Student: The target is fatty acid-binding protein 2, liver-like, from Branchiostoma.

Target sequence: MPFDIGKTNGTWKVNRTSDNYIQLLGKLGVPEDIAKKSLDAEYPLQMTVSGDSFSSKMEVMGKTVENSYTLGVEGMEQDALGKTRKVTYTQEGDCLVSVYPDYDGMGLVFRHSRRFLDDNTLHLDMTVGDLEGWSESKRC

Starting nanobody, numbered sequentially like the target: EVQLQASGGGLVQAGGSLRLSCAASRSFTQFELRGWYRQAPGKQRELVASITVYGITNYPDSVKGRFAISRDNAENTVYLQMNSLKPEDTAVYYCNTLTVFGLDFWGQGTQVTVSS

Computed backbone of the complex, before any changes:
């Protein structure tokens, strides 16, 4: 079954990770204290799907950040702090895959692959440069 | 875990000014906002200013033009300049860091009291 982007709507929490997950986030530039706290936090996903396009919406400090994507087409993603990054989303079997060819402005390649293990469990594989790891989140 | 320490509160007459400081135990990153919030008795905590690592600021209408947030790159410190203070600005002021992941870290508050 293709990955159902609309099914990601809801609130999620990290349930388990690879042993190197904190190191993996560190390679993306996430400070250790933030990375560790993220393991205990609930996070919402808000997605609107239309054909081969979808949009995401995130609320941070009273601001709405909205991004739109077309599968297979390189676009620009803006984070909550205004930084933009190139990204391409694709459907690969039952996985939704994003690839950032230059996540940090210095050539760091970041690949993120998502699949449902069941309706309430997401498995996320990550490759950051040459480092690989994973996390799983449960719907709350 | 990042430690945040707010200081600079006190008693001031209406029309006066105060400058609050929030010192942090580390620099903030491209994943974080630094913010000032306030909470008056019986009210919900509300944002009064935020700043990114890139220097982008945000203010609600209630303080826009009167409050200014700034940062000191060398000292991991964020400031809130509060001008033209009104009695309704009376509150405990908190600084925080908030991440793109929806996570936050909070400092202890500092009391600001504006007398008429």
């Amino acid at each position: 079954m293709p990955f159902d982007i609309g099914k990601t709507n809801g609130t999620w929490k990290v349930n388990r990770t690879s042993d190197n997950y904190i190191q993996l986030l560190g390679k993306l530039g996430v400070p250790e204290d933030i990375a560790k706290k993220s393991l205990d936090a609930e996070y919402p996903l808000q997605m609107t799907v239309s054909g081969d396009s979808f949009s995401s919406k995130m609320e941070v400090m009273g601001k709405t950040v909205e991004n739109s994507y077309t599968l297979g087409v390189e676009g620009m993603e803006q984070d909550a702090l205004g930084k933009t990054r190139k990204v391409t989303y694709t459907q690969e079997g039952d996985c939704l895959v994003s690839v950032y060819p230059d996540y940090d402005g210095m050539g760091l390649v970041f690949r993120h692959s998502r699949r449902f293990l069941d309706d309430n469990t997401l498995h996320l594989d990550m490759t950051v440069g040459d480092l690989e790891g994973w996390s799983e989140s449960k719907r709350c | 875990e990042v430690q945040l320490q707010a200081s600079g509160g006190g008693l001031v007459q209406a029309g006066g000014s105060l400058r609050l400081s929030c010192a942090a135990s580390r620099s903030f990153t491209q994943f974080e906002l630094r913010g000032w919030y306030r909470q008056a008795p019986g009210k919900q905590r509300e944002l009064v200013a935020s700043i990114t690592v890139y220097g982008i600021t945000n203010y609600p209408d209630s303080v826009k033009g009167r409050f200014a947030i700034s940062r000191d790159n060398a000292e991991n410190t964020v400031y809130l300049q509060m001008n033209s203070l009104k009695p309704e600005d009376t509150a405990v002021y908190y600084c925080n860091t908030l991440t793109v992941f929806g996570l936050d870290f909070w400092g202890q508050g500092t009391q600001v009291t504006v007398s008429s």

Tutor: All structures and binding effects here are computed predictions, with no experimental check.

Student: What happens when the binder gets L33I and L98F together?

Tutor: The pair is predicted to be very harmful. Binder L33, in CDR1, rests against target M61 and L81, and binder L98, in CDR3, also meets M61. The mutant cannot be placed reliably on the target, so there are no new contacts to explain the loss.

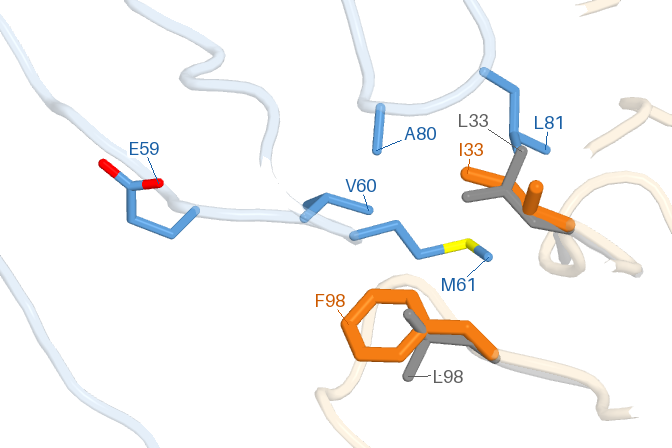
Binder mutations L33I and L98F near target V60, M61 and L81, with old side chains gray, new ones orange and target residues blue. Each close-up shows one of several predicted models, with close polar atoms joined by dashes; the description keeps to bonds found in a majority of the models.

Student: And L33I alone?

Tutor: It is predicted to be harmful, though less so than the pair, which suggests L98F adds a cost. Isoleucine branches closer to the backbone than leucine and may fit these surroundings less well, but the pose is again uncertain. The starting design stays.

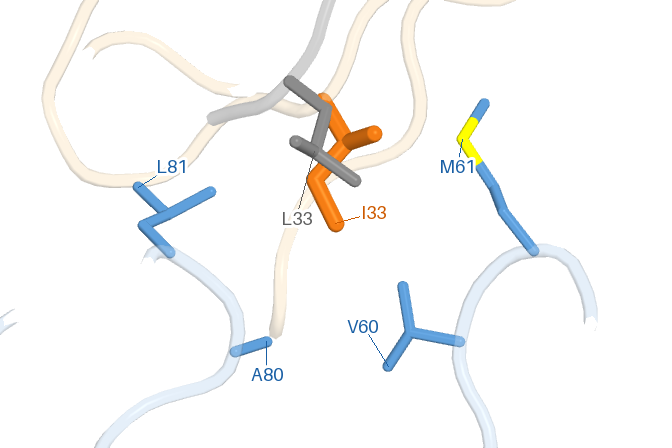
Binder mutation L33I near target V60, M61, A80 and L81.

Student: What about Y54H with V100K?

Tutor: The prediction is that they are harmful. Binder Y54, in CDR2, lies against target L81 and K83, while binder V100 touches target A80. A smaller ring or a charge beside nonpolar surface could be costly, but with no dependable pose or single mutants, neither can be blamed.

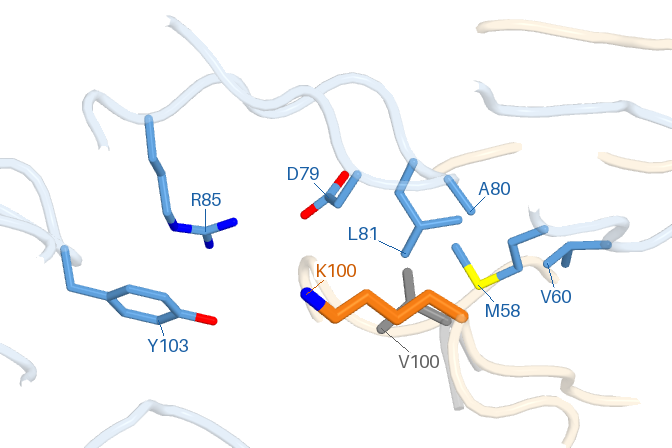
Binder mutation V100K near target V60, D79, A80 and R85.

Student: How do F31Y and L98K fare?

Tutor: Together they are predicted to be helpful, giving the best design so far. Binder Y31 keeps phenylalanine's packing against target L28, G29 and V30, and adds hydrogen bonds to the target's L28 backbone and Y103. Binder K98 still meets target M61, as lysine's long hydrocarbon stem allows. The new hydroxyl is an attractive explanation, but either mutation could supply the gain.

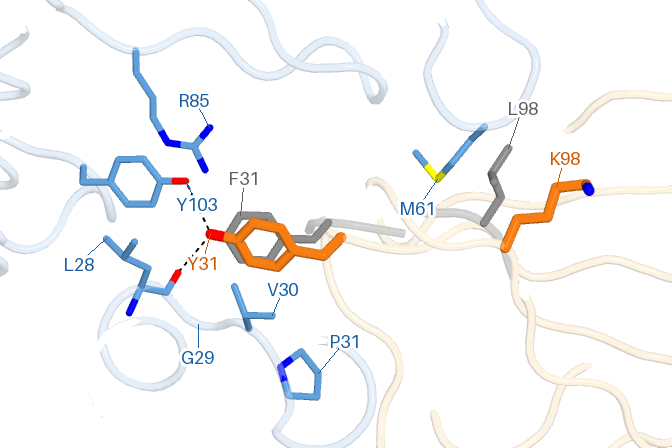
Binder mutations F31Y and L98K near target L28, G29, V30, M61 and Y103.

Student: Building on that design, what does T29N do?

Tutor: It is predicted to be strongly harmful. Both threonine and asparagine touch target P31, and binder F101 even gains a contact with target V30. The contacts don't explain this result.

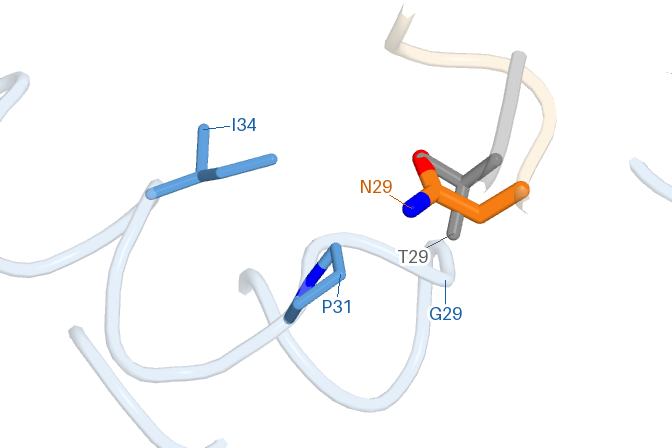
Binder mutation T29N near target G29, P31 and I34.

Student: And R26Y?

Tutor: A very harmful effect is predicted. Binder R26, in CDR1, leans on target P31 and forms a salt bridge with target D33. Tyrosine cannot supply that positive charge, a plausible cause, although the mutant has no trustworthy pose to inspect.

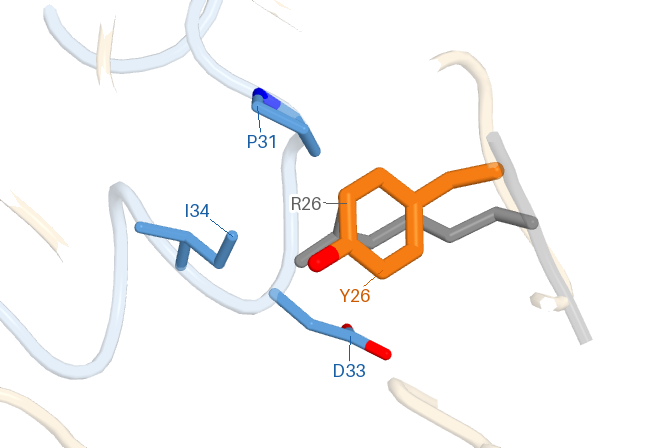
Binder mutation R26Y near target P31, D33 and I34.

Student: What comes of Y31W plus D104E?

Tutor: This combination is predicted to be harmful. Binder W31 lies against target V30 and I34, without tyrosine's hydrogen bonds, while binder position 104 makes no lasting contact with either side chain. The nanobody shifts: its Q30 reaches target V60, A80 and L81, but its V2, T52 and Y54 lose contacts with target D33, L81 and K83, respectively. The larger ring may force that move, though D104E could contribute.

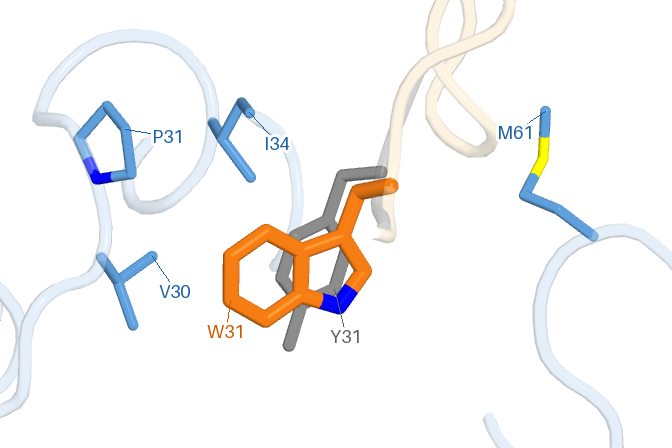
Binder mutation Y31W near target V30, P31 and I34, with the old binder laid onto the new pose.

Student: How about K98F with V100P?

Tutor: They are predicted to be severely harmful. In the best design so far, binder K98 touches target M61, and binder V100 touches target V60 and M61. Proline may distort CDR3, or phenylalanine may crowd it, but the mutant's placement is too uncertain to tell.

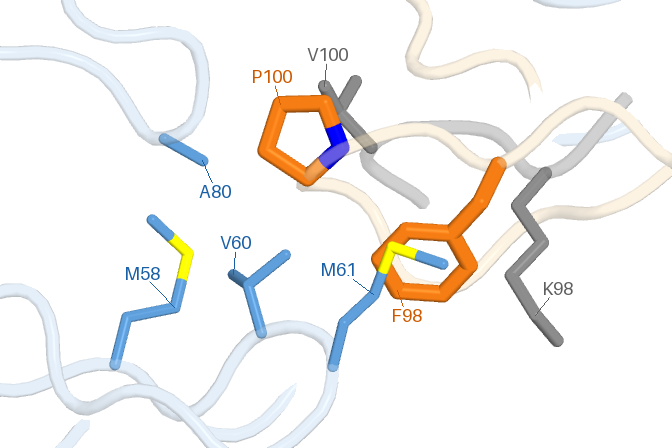
Binder mutations K98F and V100P near target M58, V60, M61 and A80.

Student: What does I56D do?

Tutor: It is predicted to be helpful and joins F31Y and L98K in the best design so far. Binder I56, in CDR2, only grazes target L81, and the aspartate has no persistent target contact. A polar residue may suit this edge better than a little-used hydrophobic one, but no new interaction accounts for the gain.

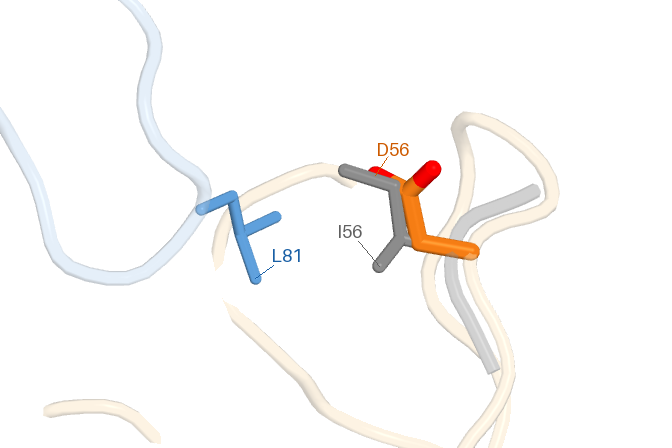
Binder mutation I56D near target L81.

Student: And T99I with F105Y?

Tutor: These CDR3 mutations are predicted to be very harmful. Binder position 99 touches target I34 either way. Binder F105 spans target D33, I34 and K37, whereas the tyrosine keeps only D33, adding a hydrogen bond to it. Binder F101 gains target A41, but binder V2, E32 and L103 lose contacts with target D33, I34 and D40, respectively. The gains apparently fail to repay the losses, and either mutation could be responsible.

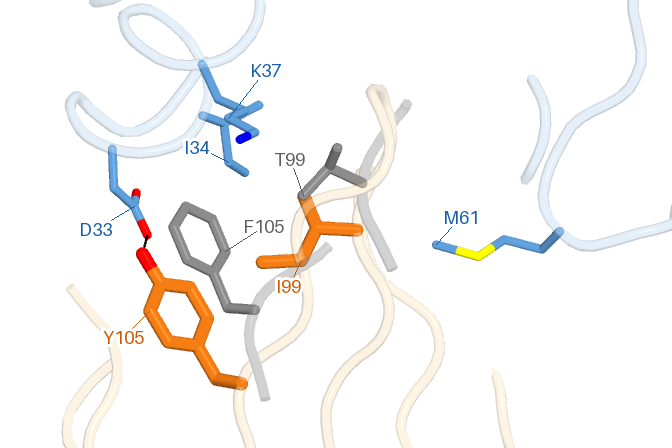
Binder mutations T99I and F105Y near target D33, I34 and K37.

Student: What happens with Y31S?

Tutor: It is predicted to be highly harmful, leaving no reliable pose. Serine keeps a hydroxyl but lacks the ring that covers target L28, G29 and V30. It is probably also too short to make tyrosine's hydrogen bonds to target L28 and Y103.

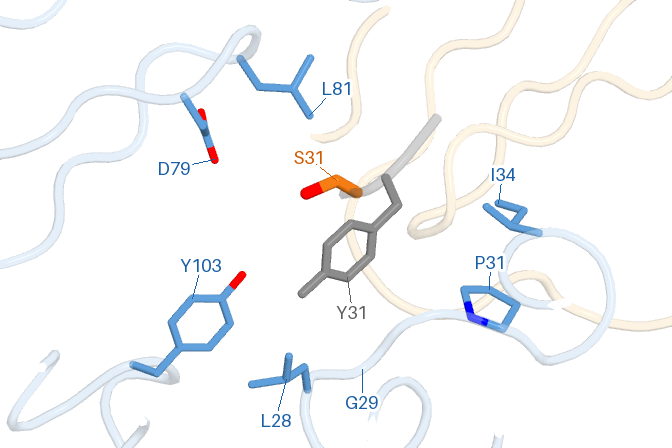
Binder mutation Y31S near target L28, G29 and Y103, with the mutant laid onto the earlier design's pose.

Student: And E32M?

Tutor: The predicted effect is very harmful. Binder E32, in CDR1, rests against target I34, which might seem to suit methionine, yet the mutant finds no convincing placement. Glutamate may help shape the loop, but its target contact alone doesn't explain the preference.

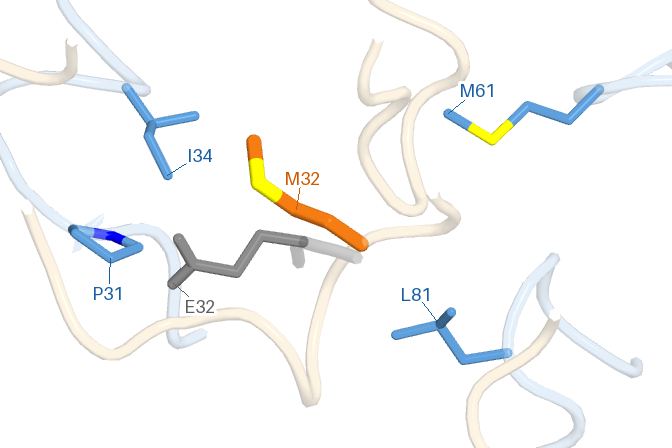
Binder mutation E32M near target P31, I34, M61 and L81.

Student: What does L33I do in the best design so far?

Tutor: Here it is predicted to be helpful, and it is kept. In this background binder L33 touches only target M61, and isoleucine restores the contact with target L81. In the starting design, where this mutation is predicted to be harmful, leucine already reaches both. The intervening mutations seem to change which shape fits best.

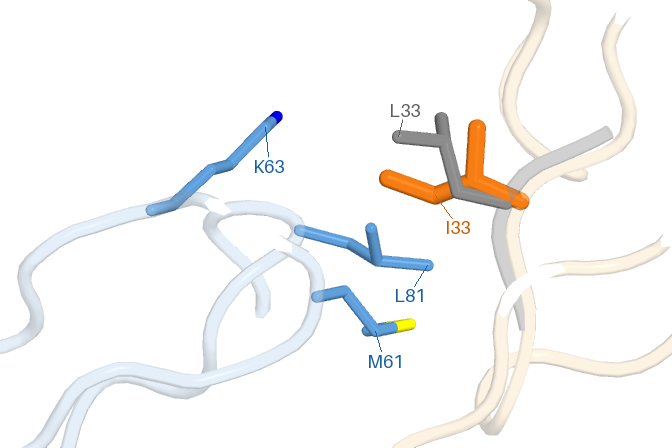
Binder mutation L33I near target M61, K63 and L81.

Student: What about R34M, next door?

Tutor: That is predicted to be strongly harmful. Neither side chain holds a contact with the target, yet binder L103 loses its packing against target D40 and A41. The arginine may therefore support CDR3 indirectly.

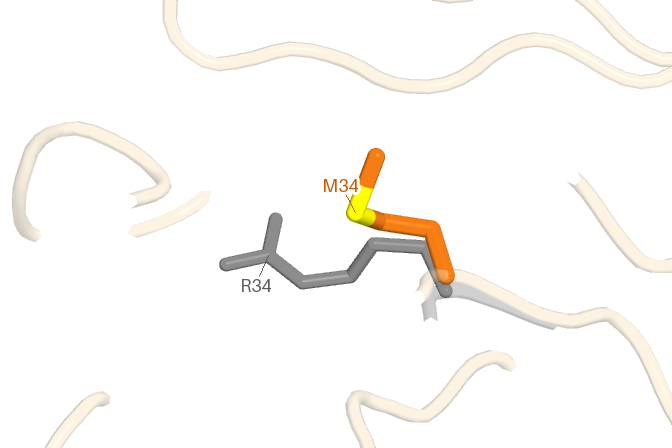
Binder mutation R34M, with the old binder laid onto the new pose and no target residue close enough to draw.

Student: And L103W?

Tutor: It is predicted to be very harmful. Binder L103 sits against target K37, D40 and A41, and tryptophan trades D40 for target S38. Binder V100 gains target A80, but binder R26, K98 and F101 lose packing against target D33, M61 and S38, respectively. The bulky ring probably disturbs the fit beyond its own site.

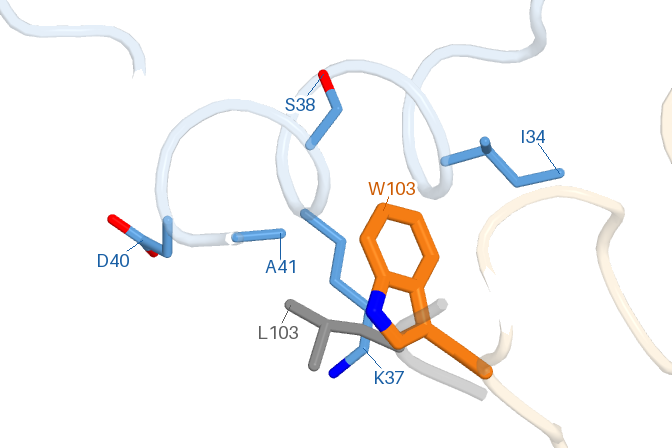
Binder mutation L103W near target K37, S38, D40 and A41.

Student: Which design is best overall?

Tutor: The one carrying F31Y, L33I, I56D and L98K, which together are predicted to be very helpful relative to the start.

Final sequence: EVQLQASGGGLVQAGGSLRLSCAASRSFTQYEIRGWYRQAPGKQRELVASITVYGDTNYPDSVKGRFAISRDNAENTVYLQMNSLKPEDTAVYYCNTKTVFGLDFWGQGTQVTVSS

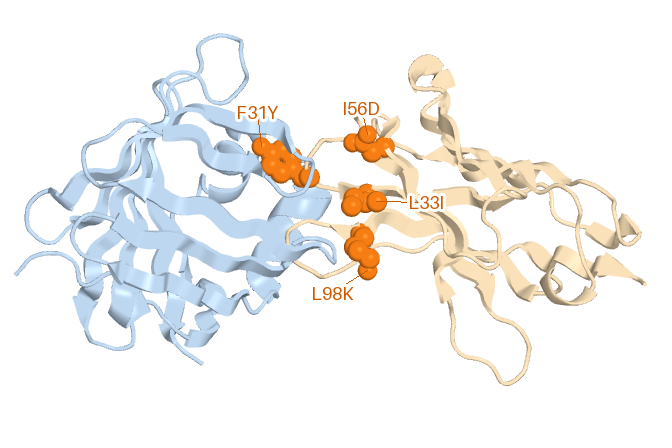
The whole final complex, with the target pale blue, the binder pale orange and side chains that differ from the start as orange spheres.

Student: What does this target want from a binder?

Tutor: In CDR1, the predictions favor arginine at 26 to pair with target D33, and tyrosine at 31 to cover target L28 to V30 while hydrogen bonding to the target's L28 backbone and Y103. They also favor keeping binder T29 and E32 against target P31 and I34.

The target's nonpolar V60, M61 and L81 are met by binder I33, T52, Y54, K98 and V100, with isoleucine at 33 preferred only in the later background. Along the target's stretch from D33 to A41, the favored arrangement keeps binder T99, F101, L103 and F105, a mostly hydrophobic set. At the edge, binder position 56 does better with aspartate than isoleucine.

The predictions argue against serine at binder position 31, tryptophan at 103, and swapping the charged binder residues R26, E32 or R34 for greasier ones, even where no salt bridge to the target appears. Phenylalanine at 98, lysine or proline at 100 and tryptophan at 31 are also suspect, though each appears only alongside another mutation.